# Nanobody replacements against a Litorimonas YceI family protein

The target is a YceI family protein from Litorimonas, or possibly one domain of it.

Target sequence: MLDLRILSFSVFALCLTGCGQPQDLIQASAQDDTAEAKQETNWTVVKEESFIKFSAQQQGEEFEGEFTEFDAEILFYSDDLDVSKVTVKIPIQSADAGDSERNNTLPGKAWFSAKSYPVAIFRSDSIIETKEGAYSAIGSLSMKGTMRDIELPFSLSSSKESDGKVVMTGSMTLDRTHWNIGEDPWNTDEWVSRDIKLNVQITATPE

Starting nanobody, numbered sequentially like the target: QVQLVESGGGLVQPGRSLRLSCAASGYTLGDYYTAWYRQAPGKQRELVASIGMFGRTNYADSVKGRFTISRDNGKNTVYLQMNSLKPEDTAVYYCNVGYKNYWGQGTQVTVSS

Modelled complex:
């Protein structure tokens, strides 16, 4: 009788109490969460139609490179940017600067330190529309163990194939020394420019 | 250097299970797109399952509900759990990393009575 009444009381307390039952409040809360299933639009990166390119100057001569691997987690609501989010992961060892000397140097400790910090990560904090068809992704970029706030202006266009793909394009300039990329004595413009221009195209398809 | 080693293939009867493993060295699998492909004799290599850098999975229609791809970052290994195997699953299975950039040698799976 002891434990059965206690067990029945515990089940009763979960299922039934006269006024203001916690179950009703909890059930209402849980049902609101589940009943508010709006269509989330997740987007999948189409890698073969996407790129992350960079350019800089080495001793006054421009060079171009790219990160040949990256992925993005894209939650985008065209009618509600406040809940839209983007996270991009970029394996540093995928950097190809078009030259074997640069490719051997960039992963090194004084530069990207890829062994210690193998992935750069961008996380959006907000996505805003700055004018019709123009946006900014405001967030943080983590590279080489350092996180800095950045803003990436971008535009969206539809694929000409009417296949539901969206093409994002954006560009910006970063100062590499904000992430200590190119440590002393390389932390000036003398050898490699501090300004690094990024050109990004992300083609994505809805799921 | 990037090295991928598949294991776990073999000969099994229909309805049985196998678990394939792909162990990587030279980079961290969790930082890359990773997939299993298969190639039956005389056929084109086809995607079976994939897992992205954020853990999102995708499956060929022919294996949905029977196969599960997973990744263990601590062991730097990607797995393919293959349940309810059918004769048409007979193929060489390949591990792929970096969206078709790096391939293992393959492991044979044969499903026959």
């Amino acid at each position: 009788m002891l434990d059965l009444r206690i067990l029945s009381f515990s089940v009763f307390a979960l299922c039934l109490t006269g006024c203001g039952q916690p179950q009703d409040l909890i059930q209402a809360s849980a049902q609101d969460d589940t009943a508010e299933a709006k269509q989330e639009t997740n987007w999948t990166v189409v890698k073969e139609e996407s790129f992350i390119k960079f350019s800089a100057q080495q001793q006054g001569e421009e060079f171009e490179g790219e990160f040949t691997e990256f992925d993005a987690e894209i939650l985008f609501y065209s009618d509600d940017l406040d809940v839209s989010k983007v996270t991009v992961k970029i394996p540093i060892q995928s950097a190809d600067a078009g030259d074997s000397e640069r490719n051997n140097t960039l992963p090194g400790k004084a530069w990207f330190s890829a062994k210690s910090y193998p992935v750069a990560i961008f996380r959006s904090d907000s996505i805003i529309e700055t004018k019709e068809g123009a946006y900014s992704a405001i967030g943080s970029l983590s590279m080489k163990g350092t996180m800095r706030d950045i803003e990436l202006p971008f535009s969206l266009s539809s694929s000409k194939e009417s296949d539901g793909k969206v093409v994002m394009t954006g560009s910006m300039t970063l100062d590499r020394t904000h992430w200590n990329i190119g440590e002393d004595p390389w932390n000036t413009d003398e050898w490699v420019s501090r300004d690094i221009k990024l050109n990004v195209q992300i083609t994505a398809t809805p799921e | 250097q990037v090295q991928l080693v598949e294991s776990g293939g073999g000969l099994v009867q229909p309805g049985r299970s196998l678990r394939l493993s792909c162990a990587a060295s030279g980079y961290t699998l969790g930082d890359y797109y990773t997939a299993w492909y298969r190639q039956a004799p005389g056929k084109q290599r086809e995607l079976v399952a994939s897992i992205g850098m954020f853990g999102r999975t995708n499956y060929a229609d022919s294996v949905k509900g029977r196969f599960t791809i997973s990744r263990d970052n601590g062991k730097n290994t990607v797995y393919l759990q293959m349940n309810s195997l059918k004769p048409e699953d007979t193929a060489v299975y390949y591990c792929n990393v970096g969206y078709k950039n790096y391939w293992g040698q393959g492991t044979q799976v044969t499903v026959s009575s």

All structures and changes in binding described here are computed predictions, and none has been checked by measurement.

## Y32F/F54L

How does Y32F/F54L, in the binder's CDR1 and CDR2, compare with the starting design?

It comes out behind in the prediction. The binder's Tyr32 originally rests against target Glu69 and Pro91, while its Phe54 covers target Asp71, Ala72, Glu73, Thr87 and Lys89. Leucine may cover that strand surface less well than a flat ring, but the mutant has no reliable pose, and the replacements cannot be judged separately.

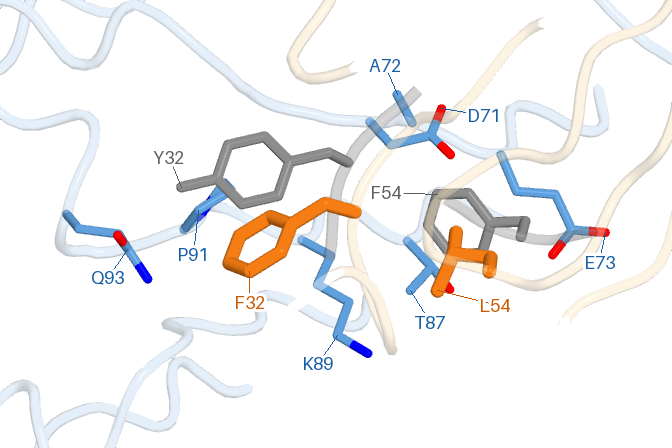
Y32F/F54L near target Asp71, Glu73, Lys89 and Pro91, with old side chains gray, new ones orange and target residues blue. In every panel, a dashed line is a polar contact in that particular model; the discussion ignores those that don't recur across predictions.

## F54P

What does F54P do on its own?

It is expected to reduce affinity, so the starting sequence remains the working design. Proline removes the aromatic ring from the target's strands and constrains the CDR2 backbone. Either effect could explain why the mutant cannot be placed with confidence.

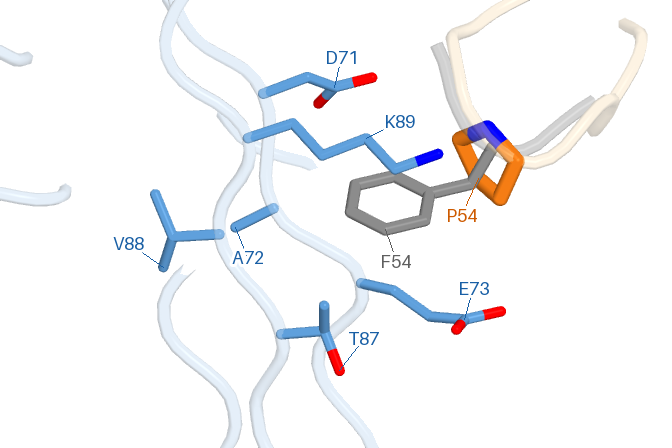
F54P overlaid on the earlier pose, beside target Asp71, Glu73, Thr87 and Lys89.

## D31N/G52Y/G98N

How does D31N/G52Y/G98N, with a replacement in each CDR, fare?

This mutant falls behind in the prediction. Beforehand, binder Asp31 lies against target Val119, and binder Gly52 and Gly98 only graze target Asp71 and Glu69, respectively. The larger side chains may fit poorly where the glycines were, though the pose is too uncertain to tell.

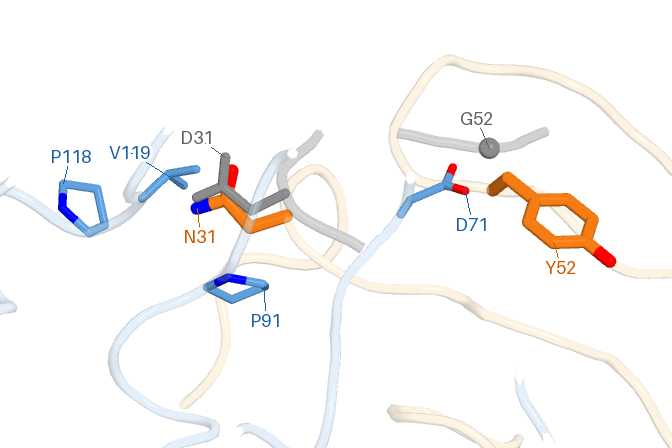
D31N and G52Y with target Asp71, Pro91 and Val119.

## D31N

What happens with D31N alone?

The replacement is expected to enhance affinity and enters the working design. Binder Asn31 touches target Val119 just as aspartate did, so no new contact explains the gain. A neutral amide may be easier to accommodate than a charge beside nonpolar valine. The preceding setback therefore probably involves G52Y, G98N or both.

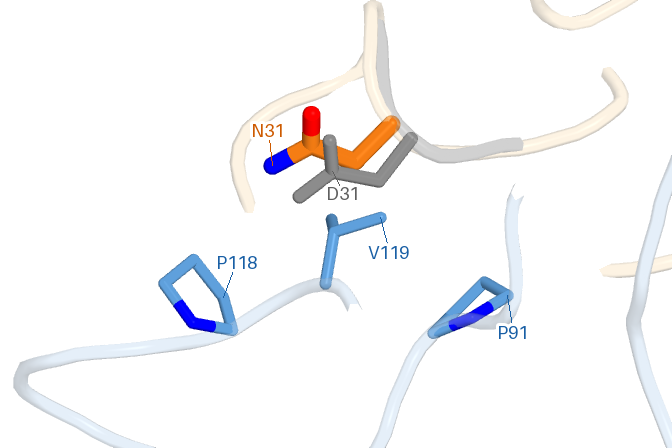
D31N beside target Pro91, Pro118 and Val119.

## G52R/G98S/Y99W

Where does G52R/G98S/Y99W, in CDR2 and CDR3, stand against the working design?

It comes out ahead in the prediction, and all three replacements are carried forward. Where glycine made little contact, binder Arg52 forms a salt bridge with target Asp71 and a hydrogen bond to the target's Val45 backbone. Binder Ser98 gains a hydrogen bond to target Glu69. Binder Trp99 keeps tyrosine's packing against target Lys47 but hydrogen-bonds to Glu69 instead of Glu48.

A positive charge and hydrogen-bond donors plausibly suit this acidic surface, although no single replacement can take the credit.

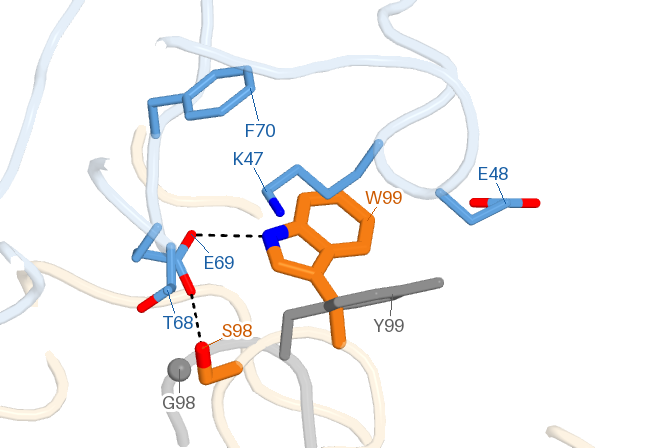
G98S and Y99W near target Lys47, Glu48 and Glu69.

## Y32R/R56Q

What follows from Y32R/R56Q in CDR1 and CDR2?

Affinity is expected to drop sharply, and no dependable pose emerges. The binder gives up the Tyr32 ring that meets target Glu69 and Pro91. It also loses Arg56, which in the working design hydrogen-bonds to target Thr41 and pairs with target Glu207. Neutral glutamine cannot form that salt bridge, so both losses may contribute.

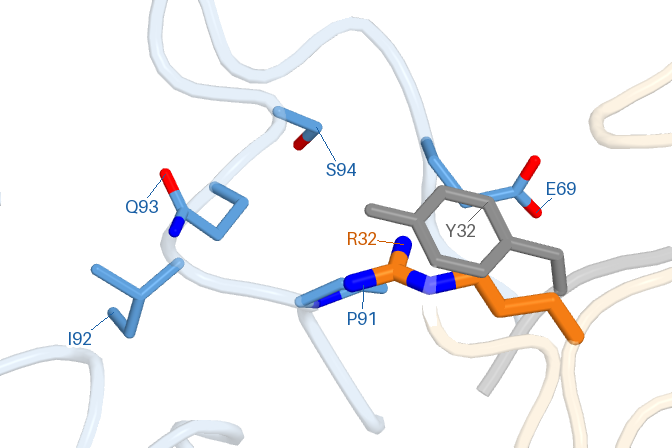
Y32R overlaid on the earlier pose, near target Glu69, Pro91 and Gln93.

## Y27W/N31S/F54M

How does the prediction treat Y27W/N31S/F54M, in the same two loops?

The mutant comes out far behind, with its placement uncertain. In the working design, binder Tyr27 only brushes target Gln93, Asn31 meets target Val119, and Phe54 spreads across the target's strands. Flexible methionine may be a poor substitute for that ring, consistent with F54P, but the other replacements could also matter.

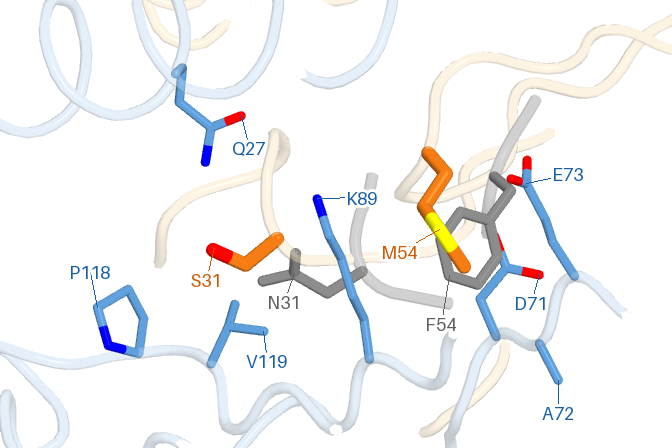
F54M and N31S with target Asp71, Glu73, Lys89 and Val119.

## M53R/F54R/R56Y

What is the effect of M53R/F54R/R56Y, all within CDR2?

It is expected to reduce affinity greatly. Binder Met53 normally nestles against target Glu69, Phe70, Asp71, Lys89 and Pro91, next to the patch under binder Phe54. Arginines here might seem suited to the target's acids, but they replace hydrophobic packing and bring positive charge near target Lys89. Tyr56 also cannot keep the salt bridge to target Glu207. Without a trustworthy pose, these explanations remain inferences.

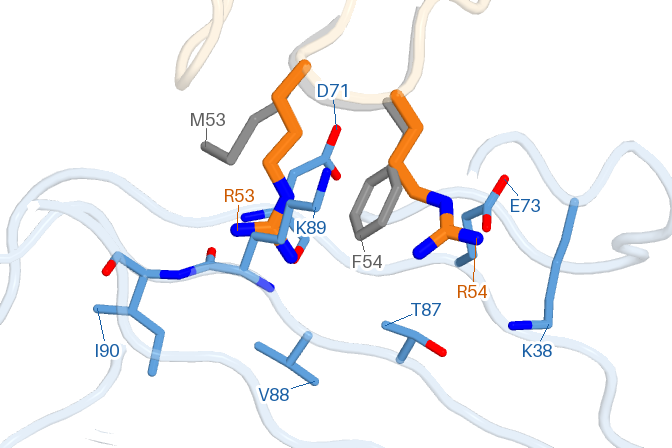
M53R and F54R overlaid on the earlier pose, near target Asp71, Glu73 and Lys89.

## S98W/W99I

How does the CDR3 mutant S98W/W99I compare?

It lands far behind in the prediction and has no well-defined pose. Binder Ser98 and Trp99 both hydrogen-bond to target Glu69 in the working design. Tryptophan may be too bulky for the serine's place, while isoleucine has neither a side-chain donor nor a broad ring to lay against target Lys47.

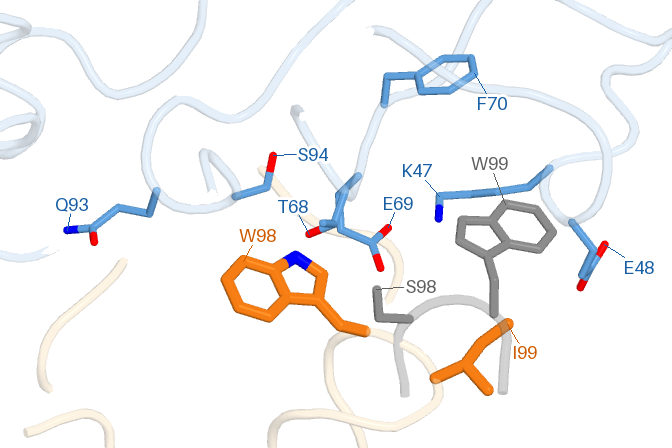
S98W/W99I near target Lys47, Glu48 and Glu69.

## Y32L/Y33N

What comes of Y32L/Y33N, at neighboring CDR1 positions?

A large loss of affinity is expected. Binder Leu32 retains contact with target Pro91 but loses Glu69. Binder Asn33 now packs and hydrogen-bonds with that glutamate, which Tyr33 only skimmed.

The pose also moves. Binder Phe54 gains contact with target Val88 and a backbone hydrogen bond to Asp71, and binder Trp99 leaves target Lys47 for Gln93. Binder Met53 loses target Glu69, and binder Arg56 loses its salt bridge to Glu207. The new contacts apparently fail to make up for those lost.

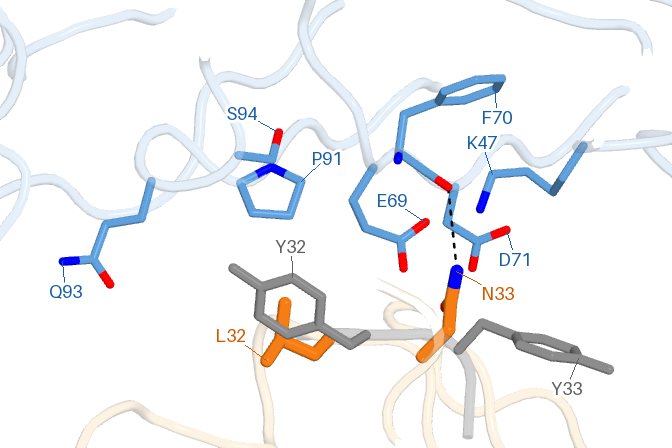
Y32L/Y33N with target Glu69, Phe70 and Pro91.

## R52G/R56K/W99R

How does R52G/R56K/W99R, in CDR2 and CDR3, fare?

It is expected to reduce affinity substantially. Returning binder position 52 to glycine removes the salt bridge to target Asp71 and the hydrogen bond to Val45. Binder Arg99 only grazes target Glu48 and Glu69, losing tryptophan's packing and hydrogen bond. The pose shifts, and binder Tyr32 slips off target Glu69.

Binder Lys56 keeps the salt bridge to target Glu207 and hydrogen-bonds to Thr44 instead of Thr41, making it the least likely cause.

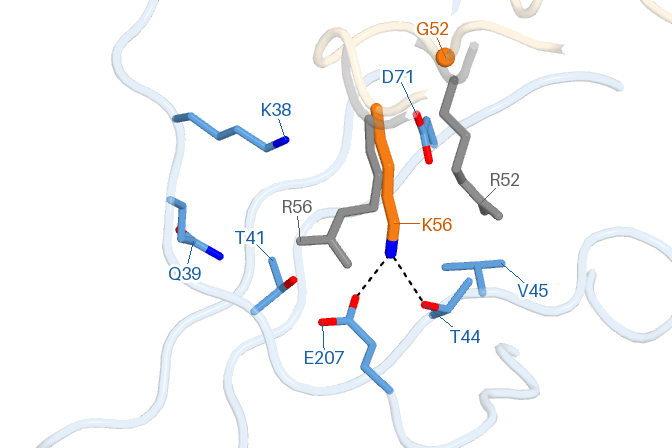
R56K and R52G near target Thr44, Val45, Asp71 and Glu207.

## F54N/R56Y/W99S

What does F54N/R56Y/W99S do to the working design?

It puts the mutant far behind in the prediction, with no credible pose. Small polar side chains replace the binder rings that cover the target's Asp71 region and Lys47, and tyrosine removes the charge facing target Glu207. Any of these losses could contribute.

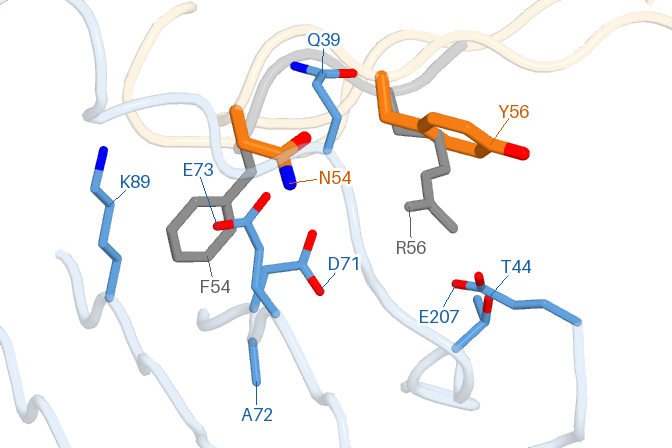
F54N and R56Y overlaid on the earlier pose, near target Thr44, Asp71, Lys89 and Glu207.

## R56K/N101R

How does R56K/N101R, in CDR2 and CDR3, compare?

It is expected to enhance affinity, and both replacements join the working design. Binder Lys56 again preserves the salt bridge to target Glu207 while exchanging Thr41 for Thr44 as its hydrogen-bond partner. Binder Arg101 hydrogen-bonds to target Thr68 in a loop, whereas asparagine had no lasting contact. Binder Tyr33 also gains a backbone hydrogen bond to target Glu69. Arginine's longer reach may help, but neither replacement is tested alone.

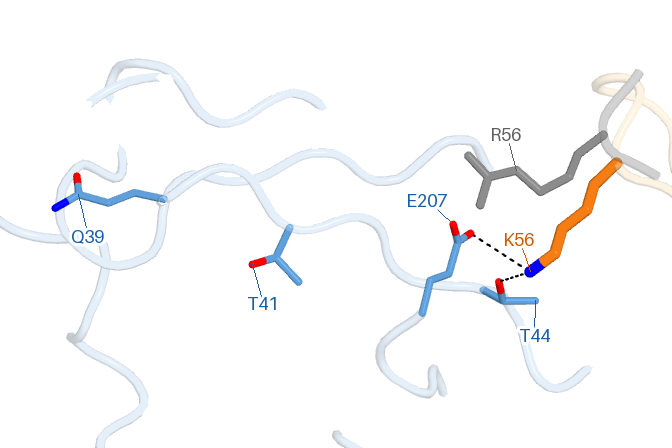
R56K beside target Thr41, Thr44 and Glu207.

## Y33H/N58T

What results from Y33H/N58T in CDR1 and CDR2?

The mutant comes out about level in the prediction and is not carried forward. Binder His33 keeps the hydrogen bond to target Glu69, which involves backbone and so may depend little on the side chain. Binder position 58 makes no sustained target contact as either asparagine or threonine.

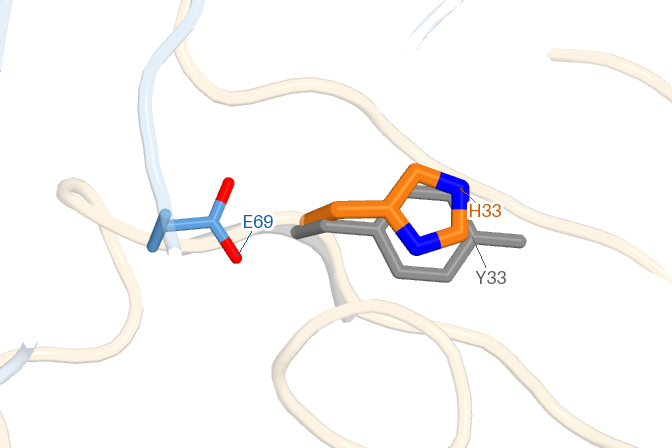
Y33H beside target Glu69.

## Y32F/W99F

How does Y32F/W99F, with aromatic replacements in CDR1 and CDR3, fare?

It comes out far behind in the prediction. Binder Phe32 retains tyrosine's contacts with target Glu69 and Pro91. Binder Phe99 lies against target Lys47 and Glu48 but lacks the ring NH for a hydrogen bond to Glu69. Elsewhere, binder Lys56 loses its bond to target Thr44, and binder Gly26 gains a backbone hydrogen bond to target Gln93.

The missing donor at 99 is a plausible cause. However, Y32F also appears in an earlier mutant that fell behind, so the tyrosine hydroxyl may matter too.

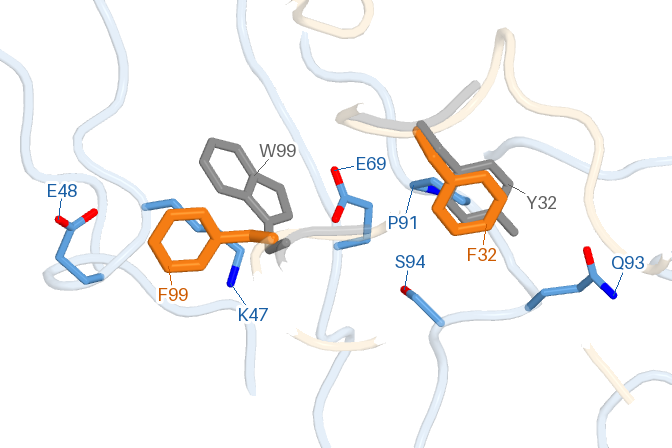
Y32F/W99F with target Lys47, Glu48, Glu69 and Pro91.

## M53K/R101L

What is the effect of M53K/R101L in CDR2 and CDR3?

It is expected to reduce affinity markedly, and the pose becomes uncertain. Like the earlier arginine, lysine at binder position 53 puts a charge where methionine fits against target Phe70, Lys89 and Pro91. Binder Leu101 cannot supply arginine's hydrogen bond to target Thr68. Either change may be responsible.

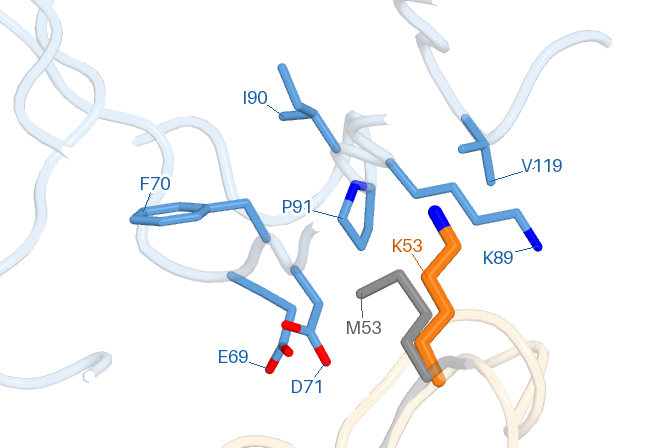
M53K overlaid on the earlier pose, near target Glu69, Phe70, Lys89 and Pro91.

## What the target wants from a binder

The best design overall carries D31N/G52R/R56K/G98S/Y99W/N101R. It comes out far ahead of the start in the prediction, with a confidently modelled interface.

Final sequence: QVQLVESGGGLVQPGRSLRLSCAASGYTLGNYYTAWYRQAPGKQRELVASIRMFGKTNYADSVKGRFTISRDNGKNTVYLQMNSLKPEDTAVYYCNVSWKRYWGQGTQVTVSS

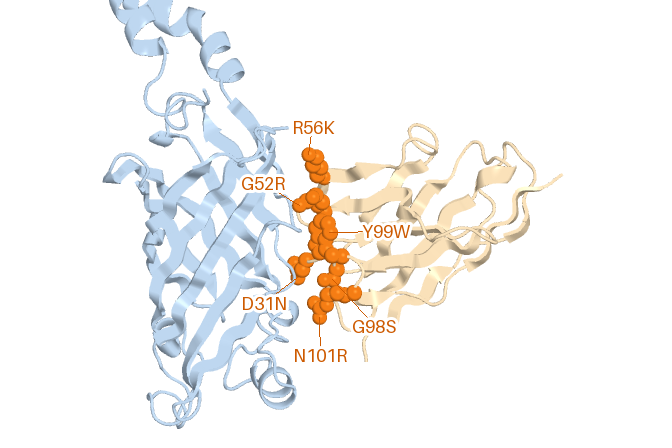
The whole final complex, with the target pale blue, the binder pale orange and side chains that differ from the start as orange spheres.

The predictions favor a hydrophobic center on the binder: Met53 and Phe54 over the target's Glu69 to Glu73 stretch and Lys89, with Tyr32 against target Glu69 and Pro91. Beside them, neutral Asn31 suits target Pro91 and Val119.

Around that center, they favor positive charges and hydrogen-bond donors. Binder Arg52 pairs with target Asp71, Lys56 with Glu207, and Arg101 reaches Thr68. Target Glu69 bonds with the binder's small Ser98, with Tyr33 through backbone, and with Trp99, whose ring also covers target Lys47. Positions 33 and 58 appear to tolerate histidine and threonine.

The predictions argue against charged residues at binder positions 53 and 54, replacing Tyr32 or Phe54, removing the positive charge at 52 or 56, adding bulk at 98, and giving up the tryptophan at 99. Most of these warnings come from combined replacements, and only D31N and F54P are assessed alone.